Designing a nanobody against a bacterial xylose isomerase-like TIM barrel protein

The target is a bacterial protein with a xylose isomerase-like TIM barrel domain, a fold built from alternating strands and helices.

Target sequence: MVPGLTLTLDYTHFTYQGLPDDAIEPLLAHASHFHARAACRGKLQAPLKQNTIDYRRVLRAMKGANYSGFVVLEYVWVDWMGCNEVDNLSETILLRDLLCSSARDA

The binder is a nanobody, a single antibody domain with three binding loops, CDR1 to CDR3.

Starting binder sequence: QVQLQESGGGLVQAGGSLRLSCAASGSISSNNLMGWYRQAPGKEREFVATIFSFGSTYYADSVKGRFTISRDNAKNTVYLQMNSLKPEDTAVYYCAVIDLPGWYSGYPRVYWGQGTQVTVSS

In silico complex, binder last:
Amino acid sequence: MVPGLTLTLDYTHFTYQGLPDDAIEPLLAHASHFHARAACRGKLQAPLKQNTIDYRRVLRAMKGANYSGFVVLEYVWVDWMGCNEVDNLSETILLRDLLCSSARDA
Amino acid sequence: QVQLQESGGGLVQAGGSLRLSCAASGSISSNNLMGWYRQAPGKEREFVATIFSFGSTYYADSVKGRFTISRDNAKNTVYLQMNSLKPEDTAVYYCAVIDLPGWYSGYPRVYWGQGTQVTVSS
Repeated sequence: MVPGLTLTLDYTHFTYQGLPDDAIEPLLAHASHFHARAACRGKLQAPLKQNTIDYRRVLRAMKGANYSGFVVLEYVWVDWMGCNEVDNLSETILLRDLLCSSARDA
Repeated sequence: QVQLQESGGGLVQAGGSLRLSCAASGSISSNNLMGWYRQAPGKEREFVATIFSFGSTYYADSVKGRFTISRDNAKNTVYLQMNSLKPEDTAVYYCAVIDLPGWYSGYPRVYWGQGTQVTVSS
């Protein structure tokens, strides 16, 4: 591995397996793309009210790391792992609003 | 397919030191993190430290300056040197490997050890 590594980071794949945010956060320093969606243990996509990812903390960490990459809202419809249980448009809007609010406060 | 063997836990007085080791056997890609987590009675498991296969290290604020993580890539072994131990450091310490083939986070492979007890008496 060399300096300048860039990765696409999606917390939800770790959150699904029960890893806490602070275990995932070190990867952010090496990310150029970030995929956001609401999740909790056992649900790769969850309604925002069930989300356990602390996006306010994520955005503060991005600011502290001078993250300049992309942030993509990634609600998908697939049957495996249950990514067919939420209204993707409504949840994307709710998460966008949370992220925008959190970015202003960071 | 990946098995983790922790060692080095025990009882130590406050201010003392311990060194934890964790050897990974089995097949992991060259794109991985090895790290330490801990769980005290009645609390959630929390992050302690991690080290990337390329050497970058990250620490929880509560242990910065006291704990040092290192690894031996030839042995697939991660170490945690714990100095200036406090009673608050008492916990079961778990080794973990996060294997990210191609540095792709869509399919992380997370492996946990069985844990080793660290007890810091006052």

The site lies near the target's N-terminus, where a strand around Leu7 leads into short helices bearing His13, Phe14, Pro26, Leu27 and His30. Numbering is sequential along each chain and follows no antibody scheme.

All structures and all verdicts on binding here are computed, not measured. Each mutant is compared with the parent, the best design so far. Substitutions are always in the binder, and the residues they contact are the target's.

(1) This mutant combines Ser56 to Leu, Trp103 to Tyr, Gly106 to Leu and Val110 to Ile. Ser56, in CDR2, grazes the target's His30. In CDR3, Trp103 packs against Met1 and Leu5, the Gly106 backbone hydrogen-bonds to His13, and Val110 rests on Leu19. On a quick pass, the set seems to hurt predicted binding. No reliable pose emerges, so there are no new contacts to explain why.

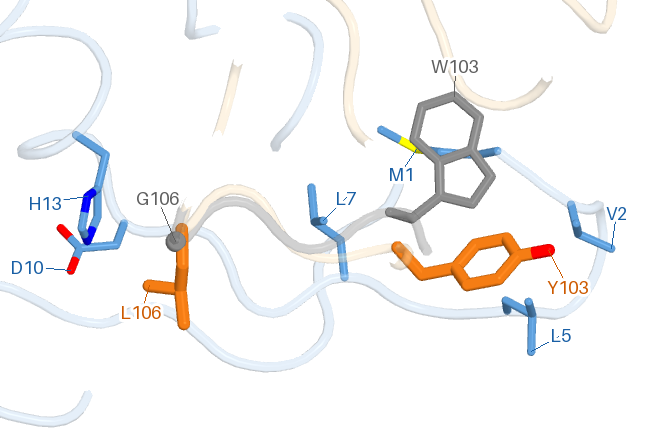
Trp103 to Tyr and Gly106 to Leu near the target's Met1, Leu5 and His13, with old side chains gray, new ones orange and target residues blue. The close-ups each come from a single predicted structure, whose polar contacts are dashed; the text follows the consensus of the predictions, so the two can differ.

(2) The substitutions are Leu33 to Thr, Phe52 to Asp, Ser105 to Gly and Pro108 to Phe. Leu33, in CDR1, touches the target's Leu27, and Phe52, in CDR2, covers Pro26, Leu27 and His30. Ser105 hydrogen-bonds to the backbone at Thr8 and Asp10 and packs against Leu9 and Phe14. Pro108 sits on His13 and Phe14, its backbone bonded to Gln17. The short version is that much worse binding is predicted. The model cannot place this mutant confidently. A charge against nonpolar Pro26 and Leu27 is one plausible cost among several.

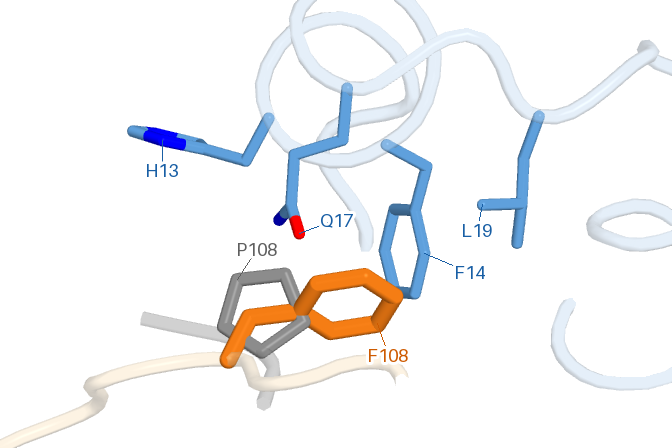
Pro108 to Phe, laid onto the parent's pose, beside the target's His13, Phe14 and Gln17.

(3) Here Leu33 goes to Phe, Thr50 to Trp, Ser105 to His and Gly106 to His. Thr50 lies against the target's Pro26, while the others contact Leu27, the stretch from Thr8 to Phe14, and His13, respectively. Computed affinity falls far below the parent's, with no dependable pose. Every replacement is larger, so crowding is a reasonable guess.

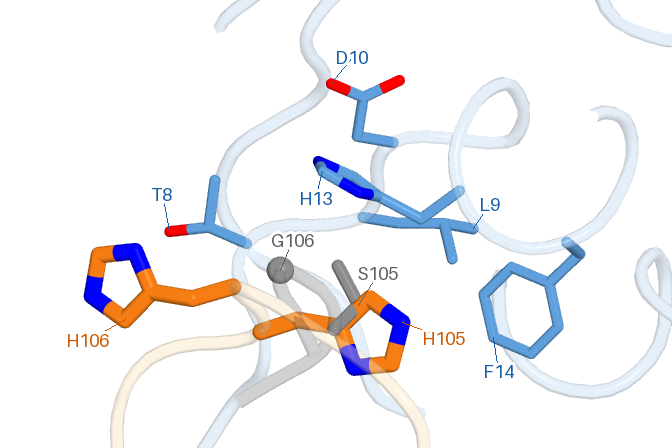
Ser105 to His and Gly106 to His beside the target's Thr8, Asp10 and His13.

(4) Next come Thr50 to Ile, Phe54 to His, Tyr58 to Phe and Ser105 to Tyr. Besides the contacts of Thr50 and Ser105, these involve Phe54, which touches the target's Met1, Leu5 and His30, and Tyr58, which packs against Pro26 and Ala29 and hydrogen-bonds to His30. Given these substitutions, the binder is expected to bind far less well. Its placement is uncertain, but a ring at 105 may not fit where serine approaches the target's backbone.

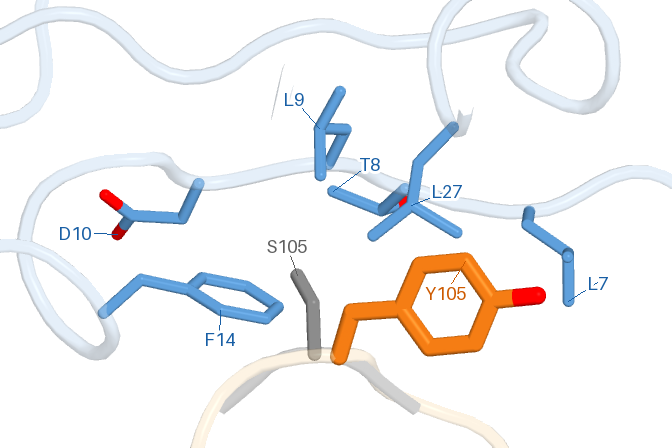
Ser105 to Tyr among the target's Thr8, Leu9, Asp10 and Phe14.

(5) This mutant takes Phe52 to Val, Phe54 to Gln, Tyr58 to His and Gly106 to Lys. All three aromatic residues contact the target's His30, and Gly106 bonds to His13. Predicted affinity improves over the parent, and this mutant becomes the new parent.

The pose shifts. Val52 keeps Pro26 and Leu27, Gln54 rests on His30, and Ser56 now hydrogen-bonds to His30. His58 hydrogen-bonds to Asp22 and packs against Glu25 and Pro26. Lys106 lies against His13 and forms a salt bridge with Glu74. Elsewhere, Trp103 reaches Leu7, Tyr107 gains a backbone bond to His13, and Val110 loosens from Leu19. Better pairing with the target's acidic residues may explain the gain, though no substitution can be credited alone.

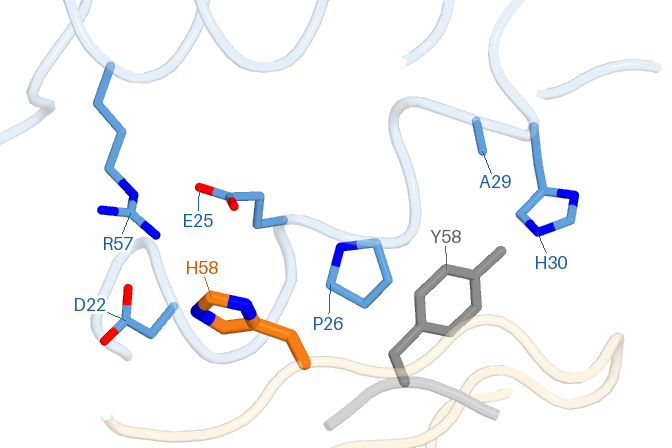
Tyr58 to His near the target's Asp22, Glu25, Pro26 and His30.

(6) The substitutions are Asn31 to Asp, Ser56 to Trp, His58 to Phe and Val110 to Leu. Asn31 has no steady partner, Ser56 and His58 bond to the target's His30 and Asp22, and Val110 skims Gln17 and Leu19. At first look, predicted binding suffers. In a shifted pose, Trp56 meets Val2 and Leu5, Phe58 meets Pro26, Ala29 and Ala65, and Leu110 meets Leu19, while Asp31 stays free. The added packing apparently fails to repay the lost hydrogen bonds.

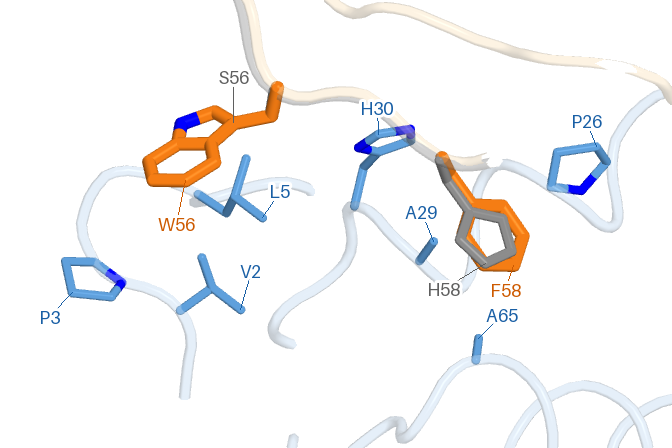
His58 to Phe and Ser56 to Trp near the target's Val2, Leu5, Pro26 and Ala29, with the parent laid onto the new pose.

(7) Here Gln54 goes to Asp, His58 to Tyr, Trp103 to Tyr and Lys106 to Gly. In the parent, Gln54 touches the target's His30, His58 bonds to Asp22, Trp103 spans Thr6, Leu7, Leu27 and His30, and Lys106 pairs with Glu74. In short, the prediction is much weaker binding. Asp54 touches Met1, Tyr58 and Gly106 return to bonding with His30 and His13, and Tyr103 touches Leu5 and bonds to Thr8 through its backbone. Losing both acidic partners probably matters, as may Val52 leaving Pro26 and Leu27.

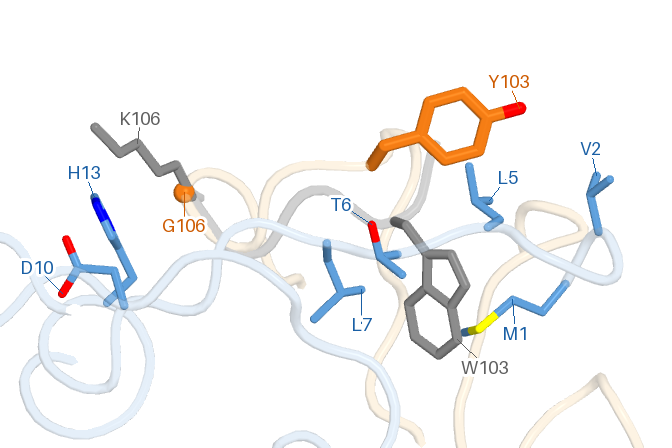
Trp103 to Tyr and Lys106 to Gly near the target's Leu5, Leu7 and His13.

(8) This mutant pairs Leu100 to His with Gly102 to Gln in CDR3. Leu100 packs against the target's Phe14 and Leu27, while Gly102 makes no lasting contact. Modelled affinity is greatly decreased relative to the parent. The binder moves, His100 meets Leu7 instead, Gln102 brushes Thr8, and Thr50 and Val52 lose Pro26. A polar ring likely suits the Phe14 and Leu27 patch poorly, although replacing glycine could also strain the loop.

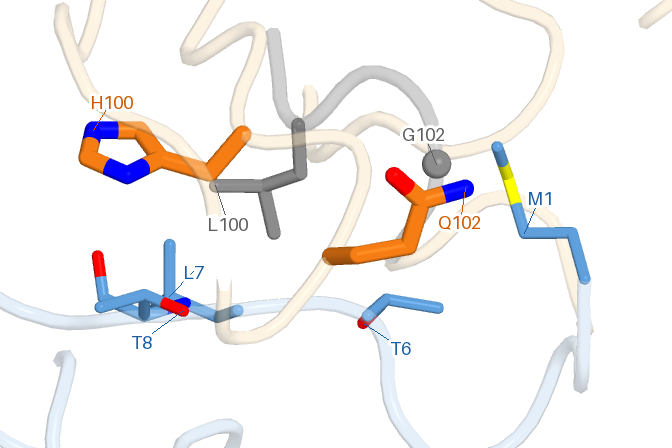
Leu100 to His and Gly102 to Gln near the target's Leu7 and Thr8, with the parent laid onto the new pose.

(9) Now Tyr104 goes to His and Tyr107 to Lys. Tyr104 grazes the target's Leu7, and Tyr107 touches His13 and Met81, with a backbone bond to His13. With this pair, the binder is predicted to bind much worse. His104 only skims Leu7 and Thr8, and Lys107 finds no steady partner. The pose shifts, giving framework Arg45 a salt bridge with Asp22 but pulling Val52 off Pro26. That wider rearrangement may matter more than the local losses.

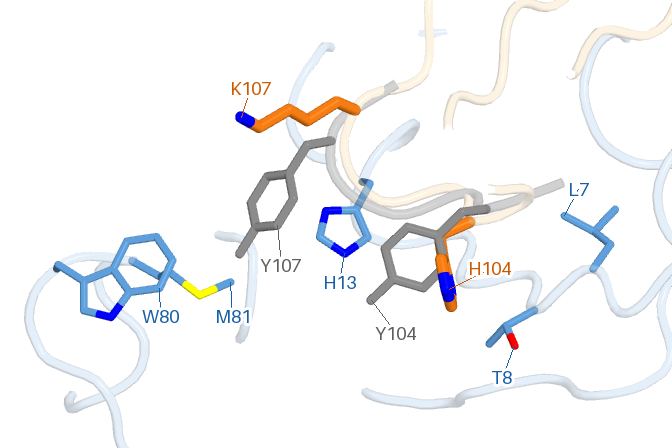
Tyr107 to Lys and Tyr104 to His near the target's Leu7, His13 and Met81.

(10) The substitutions are Leu33 to Ile, Ser56 to Arg, Gly102 to Ser and Pro108 to Ala. Leu33 touches the target's Leu27, Ser56 bonds to His30, Gly102 is free, and Pro108 contacts His13, Phe14 and Gln17. Predicted affinity is sharply diminished, and no trustworthy pose is found. Proline both packs and stiffens a loop, so losing it may unsettle CDR3.

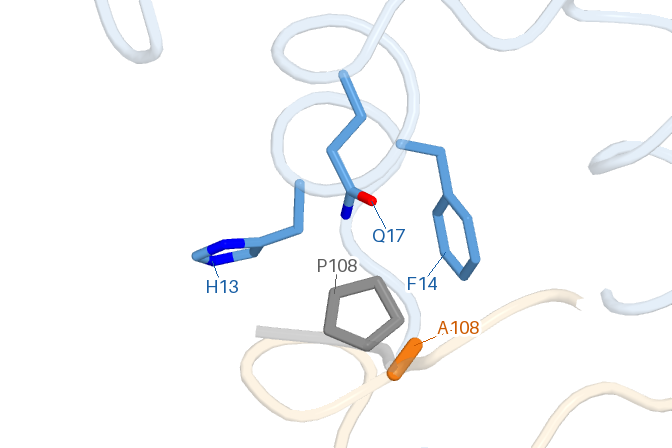
Pro108 to Ala beside the target's His13, Phe14 and Gln17.

(11) This mutant has Ser30 to Asn, Tyr104 to Phe, Ser105 to Ala and Lys106 to Arg. Ser30 is free, Tyr104 brushes the target's Leu7, Ser105 bonds at Thr8 and Asp10, and Lys106 pairs with Glu74. A quick reading shows a large loss in predicted binding. Asn30 and Phe104 change little, and Arg106 keeps the salt bridge. Ala105 packs against Leu7, Leu9 and Phe14 and has a backbone bond to Thr8, but none to Asp10. The missing hydroxyl may contribute, along with CDR2 losing hold of Pro26 and Leu27.

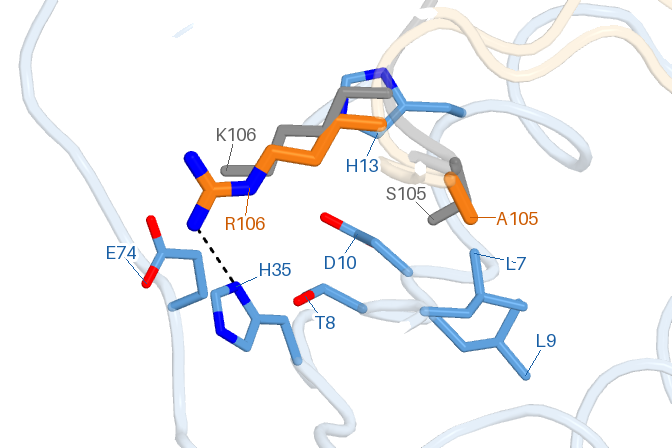
Ser105 to Ala and Lys106 to Arg near the target's Thr8, Asp10, His13 and Glu74.

(12) Here Thr50 goes to Val and Pro108 to Asn. Thr50 rests on the target's Pro26, and Pro108 on His13 and Phe14. Briefly, far worse binding is expected, and the model settles on no pose. Valine is close to threonine in shape, which makes the proline the likelier cause, though neither is tested alone.

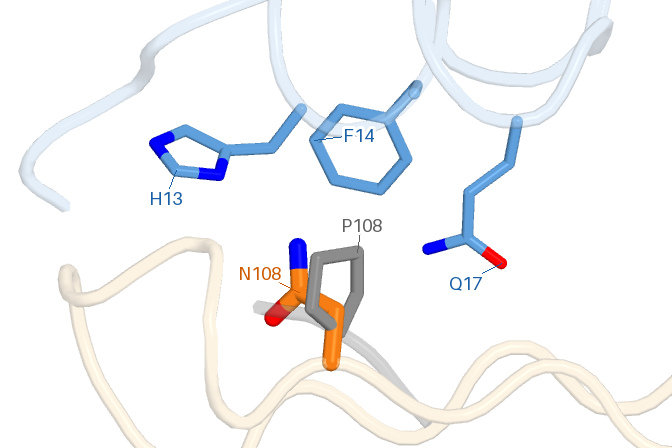
Pro108 to Asn, laid onto the parent's pose, beside the target's His13, Phe14 and Gln17.

(13) The substitutions are Thr50 to Ser, Ser56 to Gly, Pro108 to Ser and Val110 to Ala. The old residues contact the target's Pro26, His30, His13 and Phe14, and, lightly, Gln17 and Leu19. Computed affinity drops steeply against the parent, without a credible pose. Trimming these side chains plausibly removes both packing and loop rigidity.

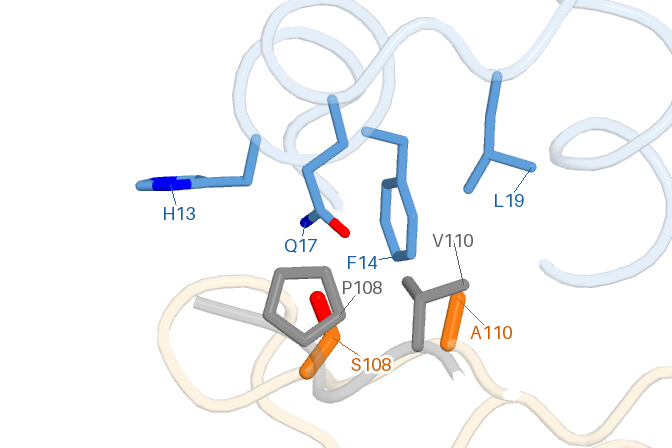
Pro108 to Ser and Val110 to Ala near the target's His13, Phe14, Gln17 and Leu19.

(14) Next are Asn31 to His, Val52 to Glu, Gly102 to Lys and Tyr107 to Phe. Asn31 and Gly102 are free, Val52 touches the target's Pro26 and Leu27, and Tyr107 touches His13 and Met81. So altered, the binder is expected to hold the target much less well. His31 reaches Met1, Lys102 stays free, and Phe107 keeps only its packing on His13. Glu52 bonds to His30, which Gln54 and Ser56 both lose. As with aspartate earlier, an acid at 52 seems ill suited to the nonpolar patch.

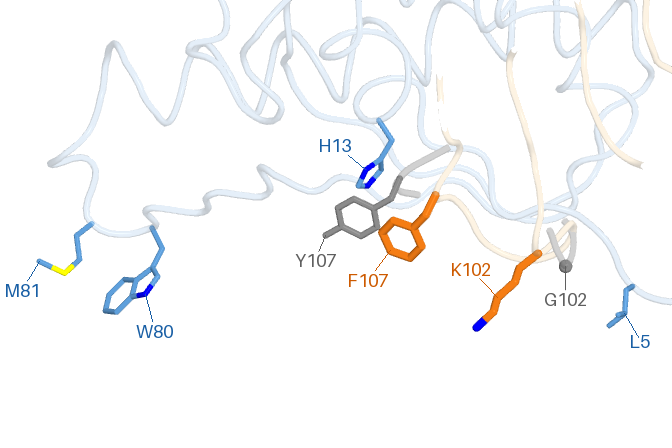
Tyr107 to Phe and Gly102 to Lys, with the target's Leu5, His13, Trp80 and Met81.

(15) This mutant combines Val52 to Phe with Pro108 to Ile. Val52 lies on the target's Pro26 and Leu27, and Pro108 on His13 and Phe14. Predicted affinity stands far below the parent's, and no pose is convincing. The starting design docks with Phe52, so suspicion falls on position 108, where a hydrophobic side chain may not be enough.

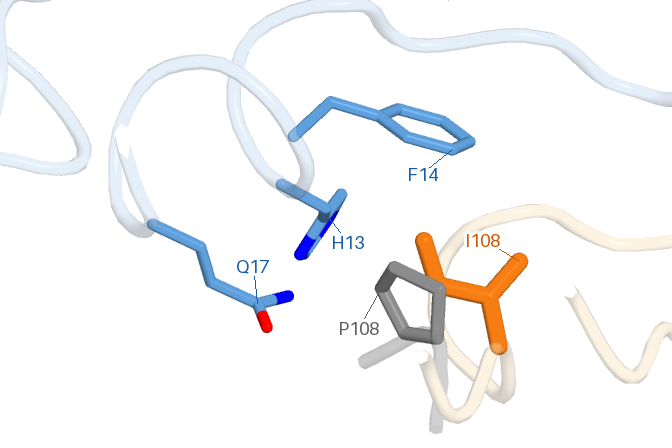
Pro108 to Ile beside the target's His13, Phe14 and Gln17.

(16) Here Val52 goes to Phe, Ser56 to Leu, His58 to Tyr and Trp103 to Tyr. Val52 touches the target's Pro26 and Leu27, Ser56 and His58 bond to His30 and Asp22, and Trp103 reaches from Thr6 and Leu7 to Leu27 and His30. On a quick pass, the set badly hurts predicted binding. Phe52 meets Leu27 and His30, Leu56 meets His30, and Tyr58 meets Pro26, but both hydrogen bonds are gone. Tyr103 only skims Thr6 to Thr8, suggesting that it cannot cover the surface as tryptophan does.

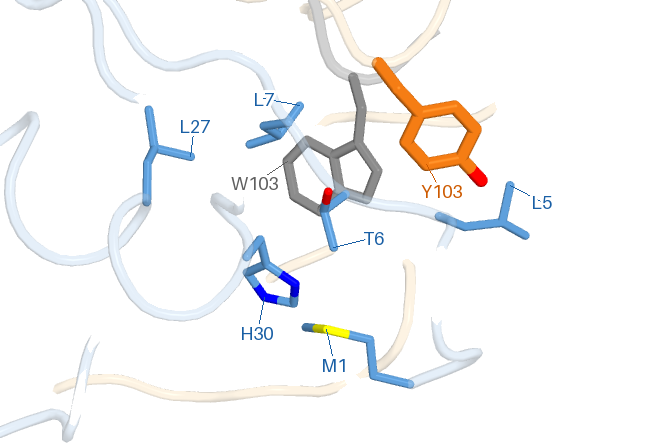
Trp103 to Tyr near the target's Thr6, Leu7, Leu27 and His30.

(17) The substitutions are Asn31 to Trp, Ser56 to Glu, Ile98 to Val and Lys106 to Leu. Asn31 is free, Ser56 bonds to the target's His30, Ile98 packs against Phe14 and Leu19, and Lys106 pairs with Glu74. The short version is weaker predicted binding. Trp31 reaches Met1 and His30, Glu56 keeps the His30 bond, and Val98 keeps both partners. Leu106 holds His13 but cannot form a salt bridge, and Tyr107 disengages. The lost charge may contribute, but the contacts give no clear answer.

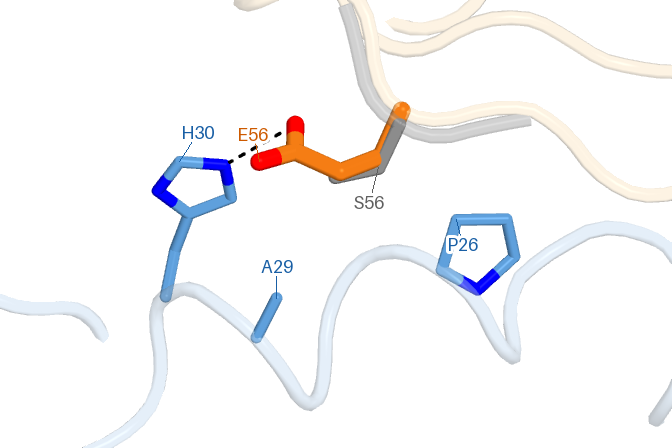
Ser56 to Glu beside the target's Pro26, Ala29 and His30.

(18) This mutant pairs Asn31 to Leu with Tyr104 to Met. Asn31 has no steady partner, and Tyr104 grazes the target's Leu7. Modelled affinity rises relative to the parent, and both substitutions are kept. Leu31 now packs against Leu7, while Met104 still only brushes it. The leucine pairing is a plausible source of the gain, though it is not isolated. Tyr107 lets go of His13 and Met81, so those contacts appear dispensable.

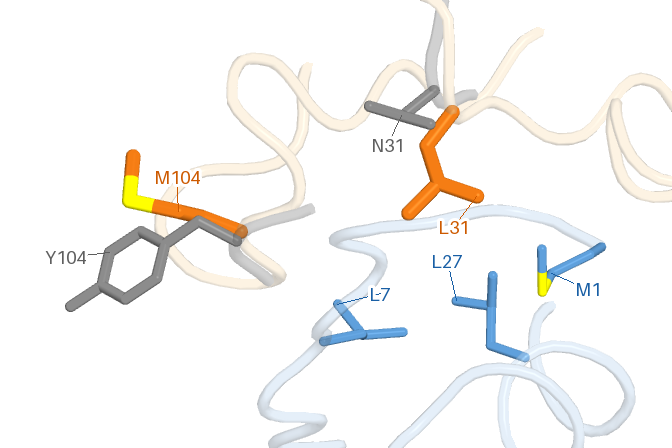
Asn31 to Leu and Tyr104 to Met near the target's Met1, Leu7 and Leu27.

Mutant 18 is the best design overall, carrying Asn31 to Leu, Phe52 to Val, Phe54 to Gln, Tyr58 to His, Tyr104 to Met and Gly106 to Lys. It is predicted to bind far better than the start, with moderate confidence in the modelled interface.

Final binder sequence: QVQLQESGGGLVQAGGSLRLSCAASGSISSLNLMGWYRQAPGKEREFVATIVSQGSTHYADSVKGRFTISRDNAKNTVYLQMNSLKPEDTAVYYCAVIDLPGWMSKYPRVYWGQGTQVTVSS

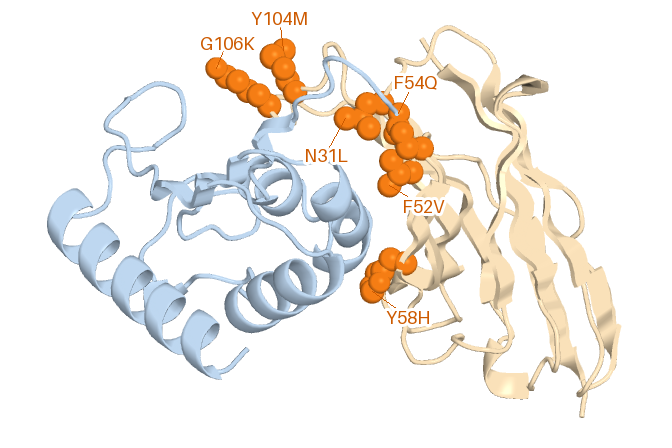
The final complex, with the target pale blue, the binder pale orange and side chains that differ from the start as orange spheres.

For this target, the predictions favor nonpolar side chains over its nonpolar patches. The binder's Ile98, Leu100 and Pro108 cover the target's Phe14, Leu33 and Val52 meet Leu27, Thr50 meets Pro26, and Leu31 and Trp103 meet Leu7. Around these, they favor polar partners: a small Ser105 for the backbone at Thr8 and Asp10, Gln54 and Ser56 for His30, and His58 for Asp22 and, in the final model, Arg57. Lysine is favored at 106 against His13, although its salt bridge with Glu74 is not evident in the final model.

The predictions disfavor replacing Pro108 or Ser105, tyrosine at 103, an acid at 52, histidine at 100, and phenylalanine or tyrosine in place of His58. Pro108 makes the most consistent case, since every mutant lacking it also lacks a reliable pose. Because the substitutions always come in groups, each of these preferences remains an inference.